Sequence changes in a minibinder against a nucleotide-binding protein

The target is a nucleotide-binding protein from Gammaproteobacteria, or possibly one domain of it.

Target sequence: MPSFDIVSEVDLQEARNAVDNASREVESRFDFRGVEATFELNDANKTIKVLSESDFQVNQLLDILRAKLLRARY

Starting binder sequence: EDIREAFKKAAKEAAELAKSSGKGYAVLFLVRKGSAILAFVFFFKGDGKPQAYVWIIPDDDDDDDEDYEDYDEEELEEFQALFEELLAAAQ

A model of the two together, with the target as the first chain:
């Protein structure tokens, strides 16, 4: 049975941990040396903004962030 | 304030930033559905062609194998309607 509430609250700590972990991984990767790559958590909107210099790099950031979000749920 | 309006505002800002900078930009909006988290992902490419999709982030303590199957039809229709509305607002 589909149950879906578009008004919801995400645990901000889980999102922050995931963003922090993703940012640390990006900082350690030589692929991103000299490349703009940022994650910005907006507490009020429950959004995460991801910015980089190319489509490919944004996809890489999204992959990293997804893995961290999965770990934050554990 | 309505969570839909927050979504539309965030998507619009990301679209404008991608157009003005020419860089890739993505915005994820996180929503709790039961024990799972849904991430609405709006990917704004530097060439101005947006993509959007949804991540399903289940609770690691699933009762059954059915979590993935429950999202297949009715919930996807609700997500797609919301998604298309937000995508149109971001343009």
């Amino acid at each position: 049975m589909p149950s879906f509430d578009i008004v919801s609250e995400v645990d901000l700590q889980e999102a922050r941990n995931a963003v922090d972990n993703a940012s640390r991984e990006v900082e350690s990767r030589f692929d991103f040396r000299g490349v703009e790559a940022t994650f910005e958590l907006n507490d009020a909107n429950k959004t995460i903004k991801v910015l980089s210099e190319s489509d490919f790099q944004v996809n890489q950031l999204l992959d990293i962030l997804r893995a961290k979000l999965l770990r934050a749920r554990y | 304030e309505d969570i839909r309006e927050a979504f539309k505002k965030a998507a619009k800002e990301a679209a404008e930033l991608a157009k003005s900078s020419g860089k890739g930009y993505a915005v994820l909006f996180l929503v709790r559905k039961g024990s799972a988290i849904l991430a609405f992902v709006f990917f704004f490419k530097g060439d101005g062609k947006p993509q959007a999709y949804v991540w399903i982030i289940p609770d690691d303590d699933d009762d059954d194998d059915e979590d993935y199957e429950d999202y297949d039809e009715e919930e996807l229709e609700e997500f797609q309607a919301l998604f298309e509305e937000l995508l149109a607002a971001a343009q």

All structures here are computed, so every effect on binding is a prediction rather than a measurement.

Design 1 changes the binder by D60->E, E75->D and L82->Y, and is predicted to leave binding about the same. The longer E60 reaches from its loop to target R73, which aspartate only grazes. In the second helix, position 75 stays off the target, and Y82 loses leucine's contact with target F4. Gain and loss may offset each other, and the starting binder remains the incumbent.

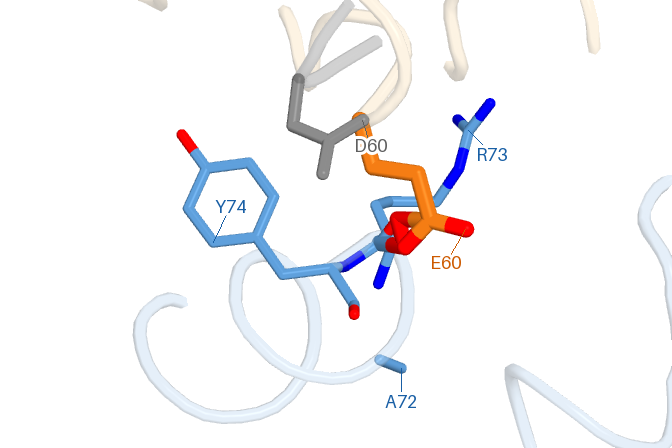
D60->E beside target A72, R73 and Y74, with the old side chain gray, the new one orange and target residues blue. Each close-up shows one of several predicted models, with close polar atoms joined by dashes; some don't hold up in repeat predictions, and the text doesn't count them.

Design 2 combines A6->N, K33->I and F43->L, and is predicted to stabilize the complex. In the binder's first helix, N6 makes fuller contact than alanine with target N45, pairing two polar amides. On the second strand, L43 keeps target D55 and V58 but gives up N59, while binder I33 loses lysine's contact with target F4. No change can be credited alone, and all three pass into the new incumbent.

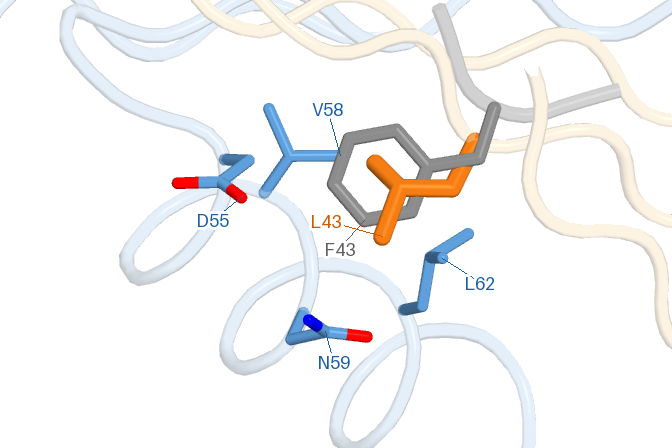
F43->L beside target D55, V58, N59 and L62.

Design 3, E74->L, is predicted to impair binding. Neither side chain holds a steady target contact from this site on the second helix. Elsewhere, binder L30 gains target V10, while contacts with target D11, K46 and E53 disappear. The local contacts do not explain the result, and the change is dropped.

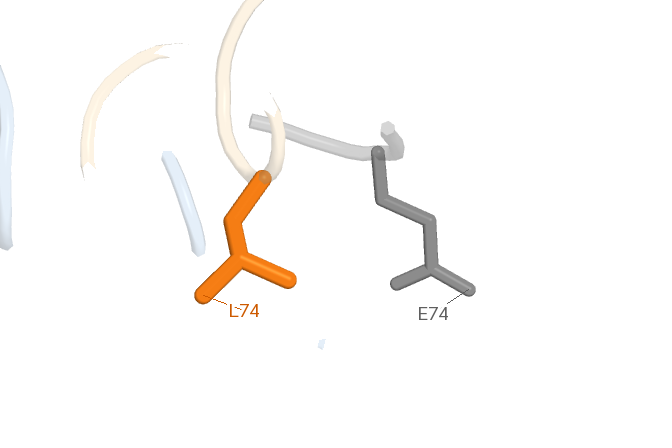
E74->L, with the old binder laid onto the new pose and no target residue near enough to draw.

Design 4 carries E1->S, L28->I, G46->P and I57->L, which together are predicted to improve binding. On the binder's first strand, I28 keeps the backbone hydrogen bond to target I48 and contacts with target I48 and L62, but loses L65. On the third strand, L57 trades target L69, L70 and R73 for Y74. Binder S1 and P46 lie off the interface, and binder R32 gains a backbone hydrogen bond to target S8. That bond and isoleucine's preference for strands may contribute, though neither is isolated. This design becomes the incumbent.

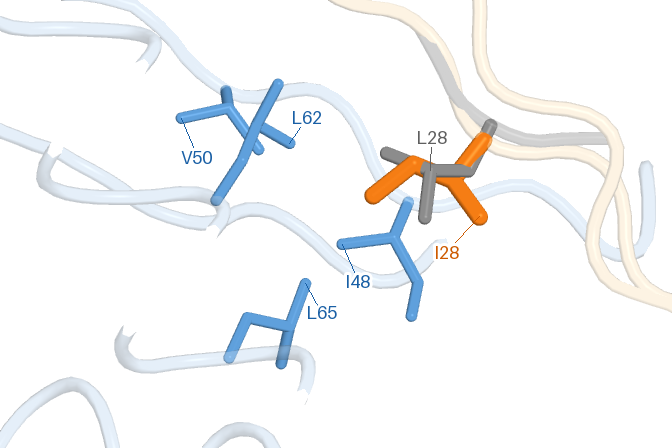
L28->I among target I48, V50, L62 and L65.

Design 5, E13->M, has no clear effect on predicted binding. Methionine removes the salt bridge from the first helix to target K49, suggesting that this charge pair adds little. The incumbent keeps E13.

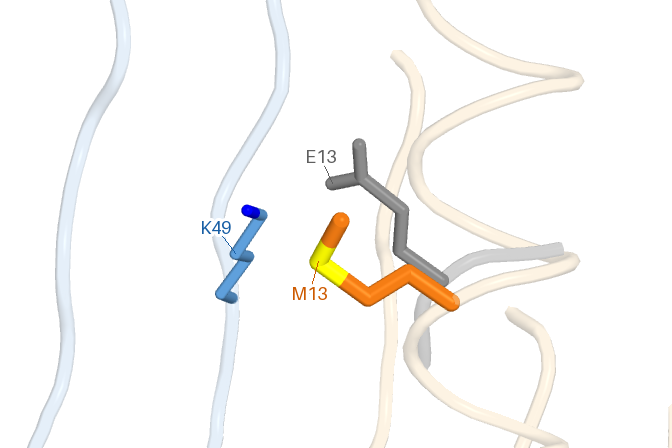
E13->M near target K49.

Design 6 makes the single change I37->V and is predicted to stabilize the complex. Both residues contact target V10 and Y74 from the second strand. With valine, binder R32 and P58 gain hydrogen bonds to the backbone of target Y74, although a salt bridge to target R73 and a contact with target V7 are lost. The smaller side chain plausibly lets the target's C-terminus settle against the binder. V37 joins the incumbent.

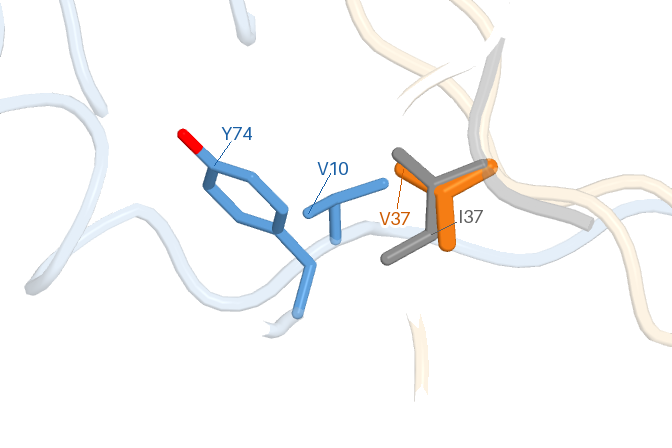
I37->V beside target V10 and Y74.

With G24->A, V31->I and F40->L, design 7 is predicted to bind about as well as the incumbent. Binder A24 keeps the backbone bond to target S52 and adds contacts with target S54, D55 and V58. Binder I31 reaches target V7, and position 40 stays off the interface. Losses elsewhere, including binder G34's backbone bond to target I6, may cancel these gains, and the changes are not kept.

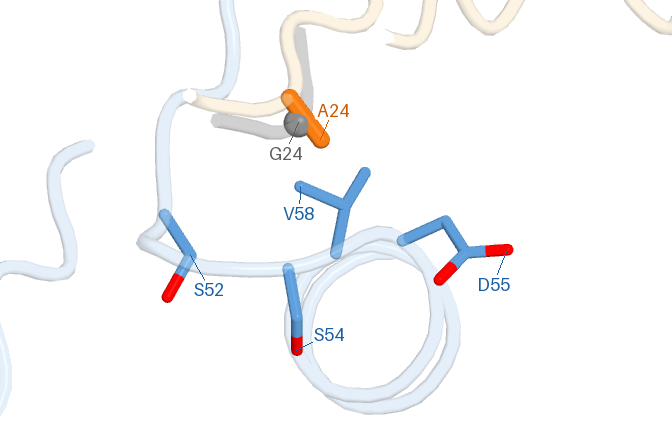
G24->A beside target S52, S54, D55 and V58.

Design 8 introduces F29->L, R32->E and W55->F, and is predicted to destabilize the complex greatly. Binder L29 still meets target K46, but binder E32 loses the hydrogen bonds to target S8 and Y74. On the third strand, tryptophan spans target L62, R66 and L69, whereas the smaller phenylalanine retains only R66. Either loss could matter, and the incumbent stands.

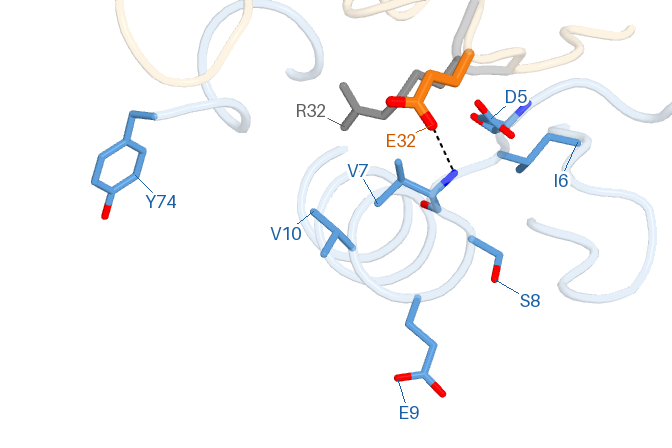
R32->E near target D5 through V10 and Y74.

In design 9, I3->E, F29->S and L43->F are predicted to impair binding severely. On the first helix, E3 loses isoleucine's contacts with target E9, N45 and K46, and the small binder S29 scarcely reaches K46. Binder F43 regains target N59. Removing nonpolar cover around target K46 is a possible cause, and the set is discarded.

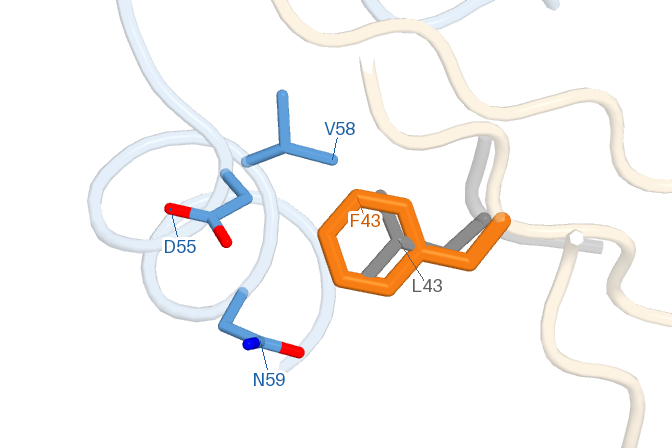
L43->F beside target D55, V58 and N59.

Design 10 combines F7->Y, A26->M, Y53->F and L57->Y, and is predicted to destabilize the complex sharply. The binder cannot be placed reliably, so its new contacts are unknown. In the incumbent, A26 bonds to the backbone of target V50 and faces target L62, where methionine may not fit. None of the changes is kept.

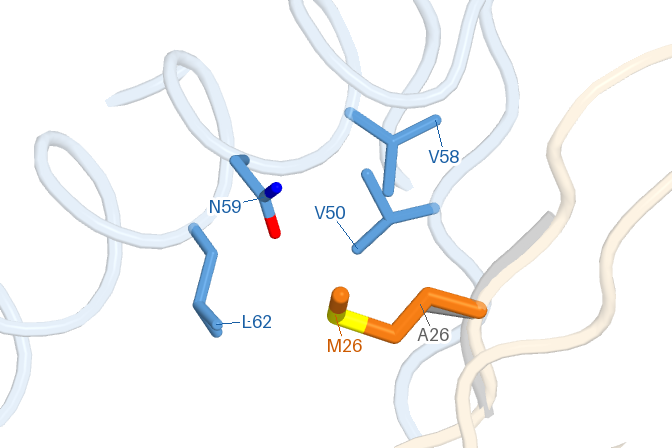
A26->M with target V50, V58, N59 and L62.

Design 11, with I33->L, L43->F, D62->A and E78->D, is predicted to impair binding greatly. Binder L33 adds target V7, binder F43 adds target N59, and loop position 62 stays clear of the target. On the second helix, the shorter D78 largely withdraws from target I6 and V7, and binder N6 loses its hydrogen bond to target N45. Phenylalanine at 43 again accompanies a poorer prediction, though never as a lone change. The incumbent is retained.

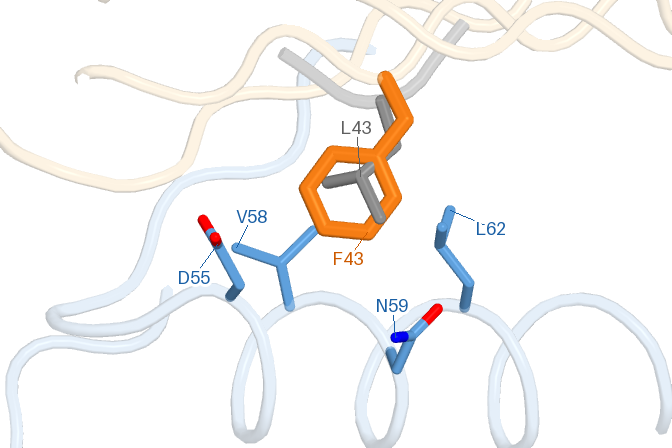
L43->F against target D55, V58, N59 and L62.

For design 12, A26->Q, K45->N and D62->E are predicted to destabilize the complex substantially. Binder Q26 keeps the backbone bond to target V50 but shifts from target L62 to V58, placing a polar amide in a nonpolar patch. On the second strand, the binder's new N45 loses target D55, while binder E62 only brushes target R73. A poor fit at position 26 may contribute, and the changes are dropped.

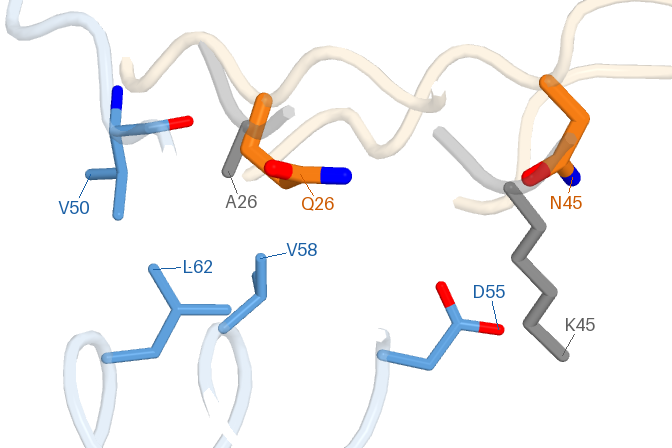
A26->Q and K45->N near target V50, D55, V58 and L62.

Design 13 carries Y25->W, I28->Y, L30->F and E74->Q, and is predicted to impair binding strongly. No dependable bound arrangement emerges. In the incumbent, Y25 contacts target L51 and E74 contacts target I6, while binder I28 and L30 together fit against target L12, I48 and L62. Aromatic rings may overfill that nonpolar surface. The incumbent is unchanged.

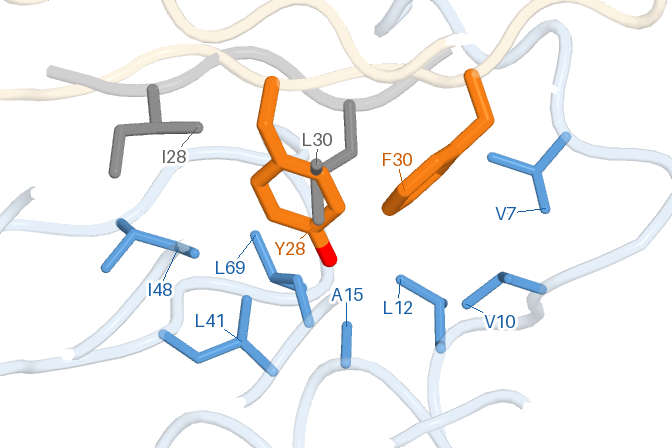
I28->Y and L30->F among target V10, L12, A15, I48 and L69.

Design 14 makes I28->L, F29->W, E78->M and E85->A, and is predicted to destabilize the complex. Binder L28 regains target L65, binder W29 adds a hydrogen bond to the backbone of target N45, and binder M78 exchanges target V7 for P2 and F4. Position 85 stays off the interface, and binder E74 loses target I6. These mostly added contacts do not explain the outcome, and the set is not kept.

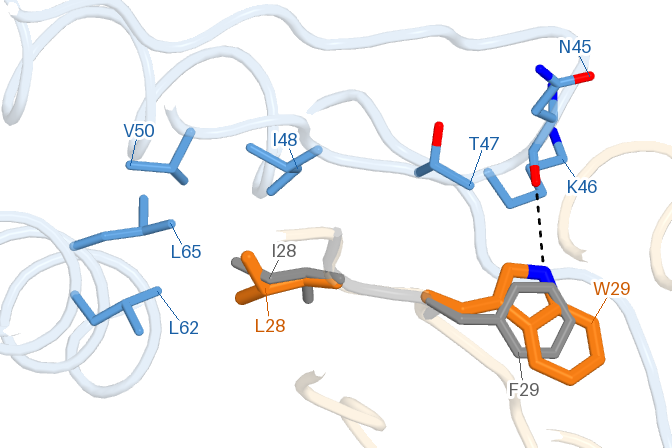
I28->L and F29->W beside target N45 through I48, V50, L62 and L65.

In design 15, Y25->F, L57->R and P58->L are predicted to impair binding. Binder F25 keeps target L51 and adds K49. Binder R57 and the adjacent loop residue L58 both lose target Y74, and the hydrogen bonds to it from positions 32 and 58 disappear. Release of the target's C-terminus is a plausible cause, and the incumbent stays.

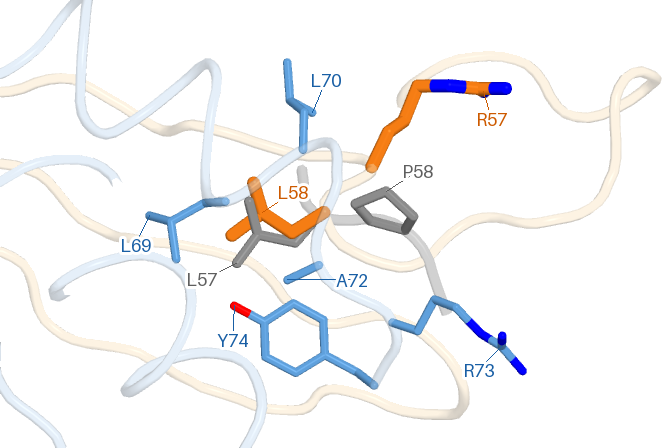
P58->L and L57->R near target L69, L70, A72, R73 and Y74.

Design 16, A26->V, is predicted to destabilize the complex. Valine keeps the backbone bond to target V50 and the contact with target L62, and adds packing against target V50 and V58. However, binder I3, N6 and K23 lose interactions with target K46, N45 and E53, respectively. The extra bulk probably displaces the binder, which would also fit the designs containing methionine and glutamine here. Alanine is retained.

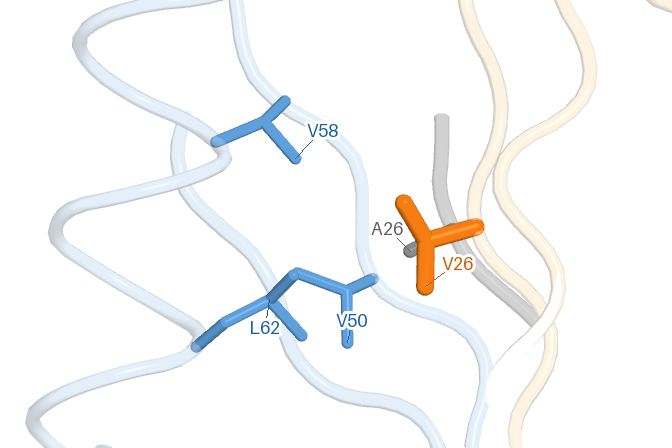
A26->V among target V50, V58 and L62.

The best binder overall is design 6, which is predicted to bind far better than the start. It carries E1->S, A6->N, L28->I, K33->I, I37->V, F43->L, G46->P and I57->L.

Final binder sequence: SDIRENFKKAAKEAAELAKSSGKGYAVIFLVRIGSAVLAFVFLFKPDGKPQAYVWILPDDDDDDDEDYEDYDEEELEEFQALFEELLAAAQ

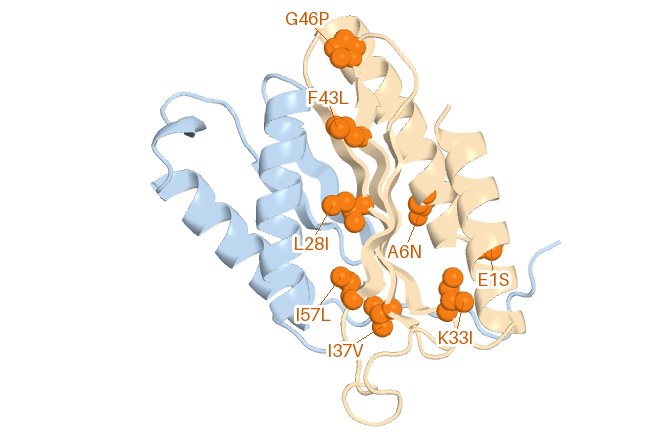
The final complex, with the target pale blue, the binder pale orange and side chains that differ from the start as orange spheres.

The predictions favor a binder strand whose positions 24, 26, 28 and 30 pair with the backbone of target S52, V50, I48 and K46, with alanine at 26 and aliphatic residues at 28 and 30. They also favor valine at 37, with binder R32 and P58 holding target Y74, and binder R32 and G34 bonding to target S8 and I6. The preferences at 26 and 37 rest on single changes. Combined changes suggest, less firmly, tryptophan at 55 and leucine at 43 against the target helix, nonpolar I3 and F29 over target K46, and asparagine at 6 beside target N45. The predictions argue against added bulk at 26, possibly against aromatic rings at 28, 30 and 43, and against gaining local contacts at the expense of hydrogen bonds to the target's terminal loops.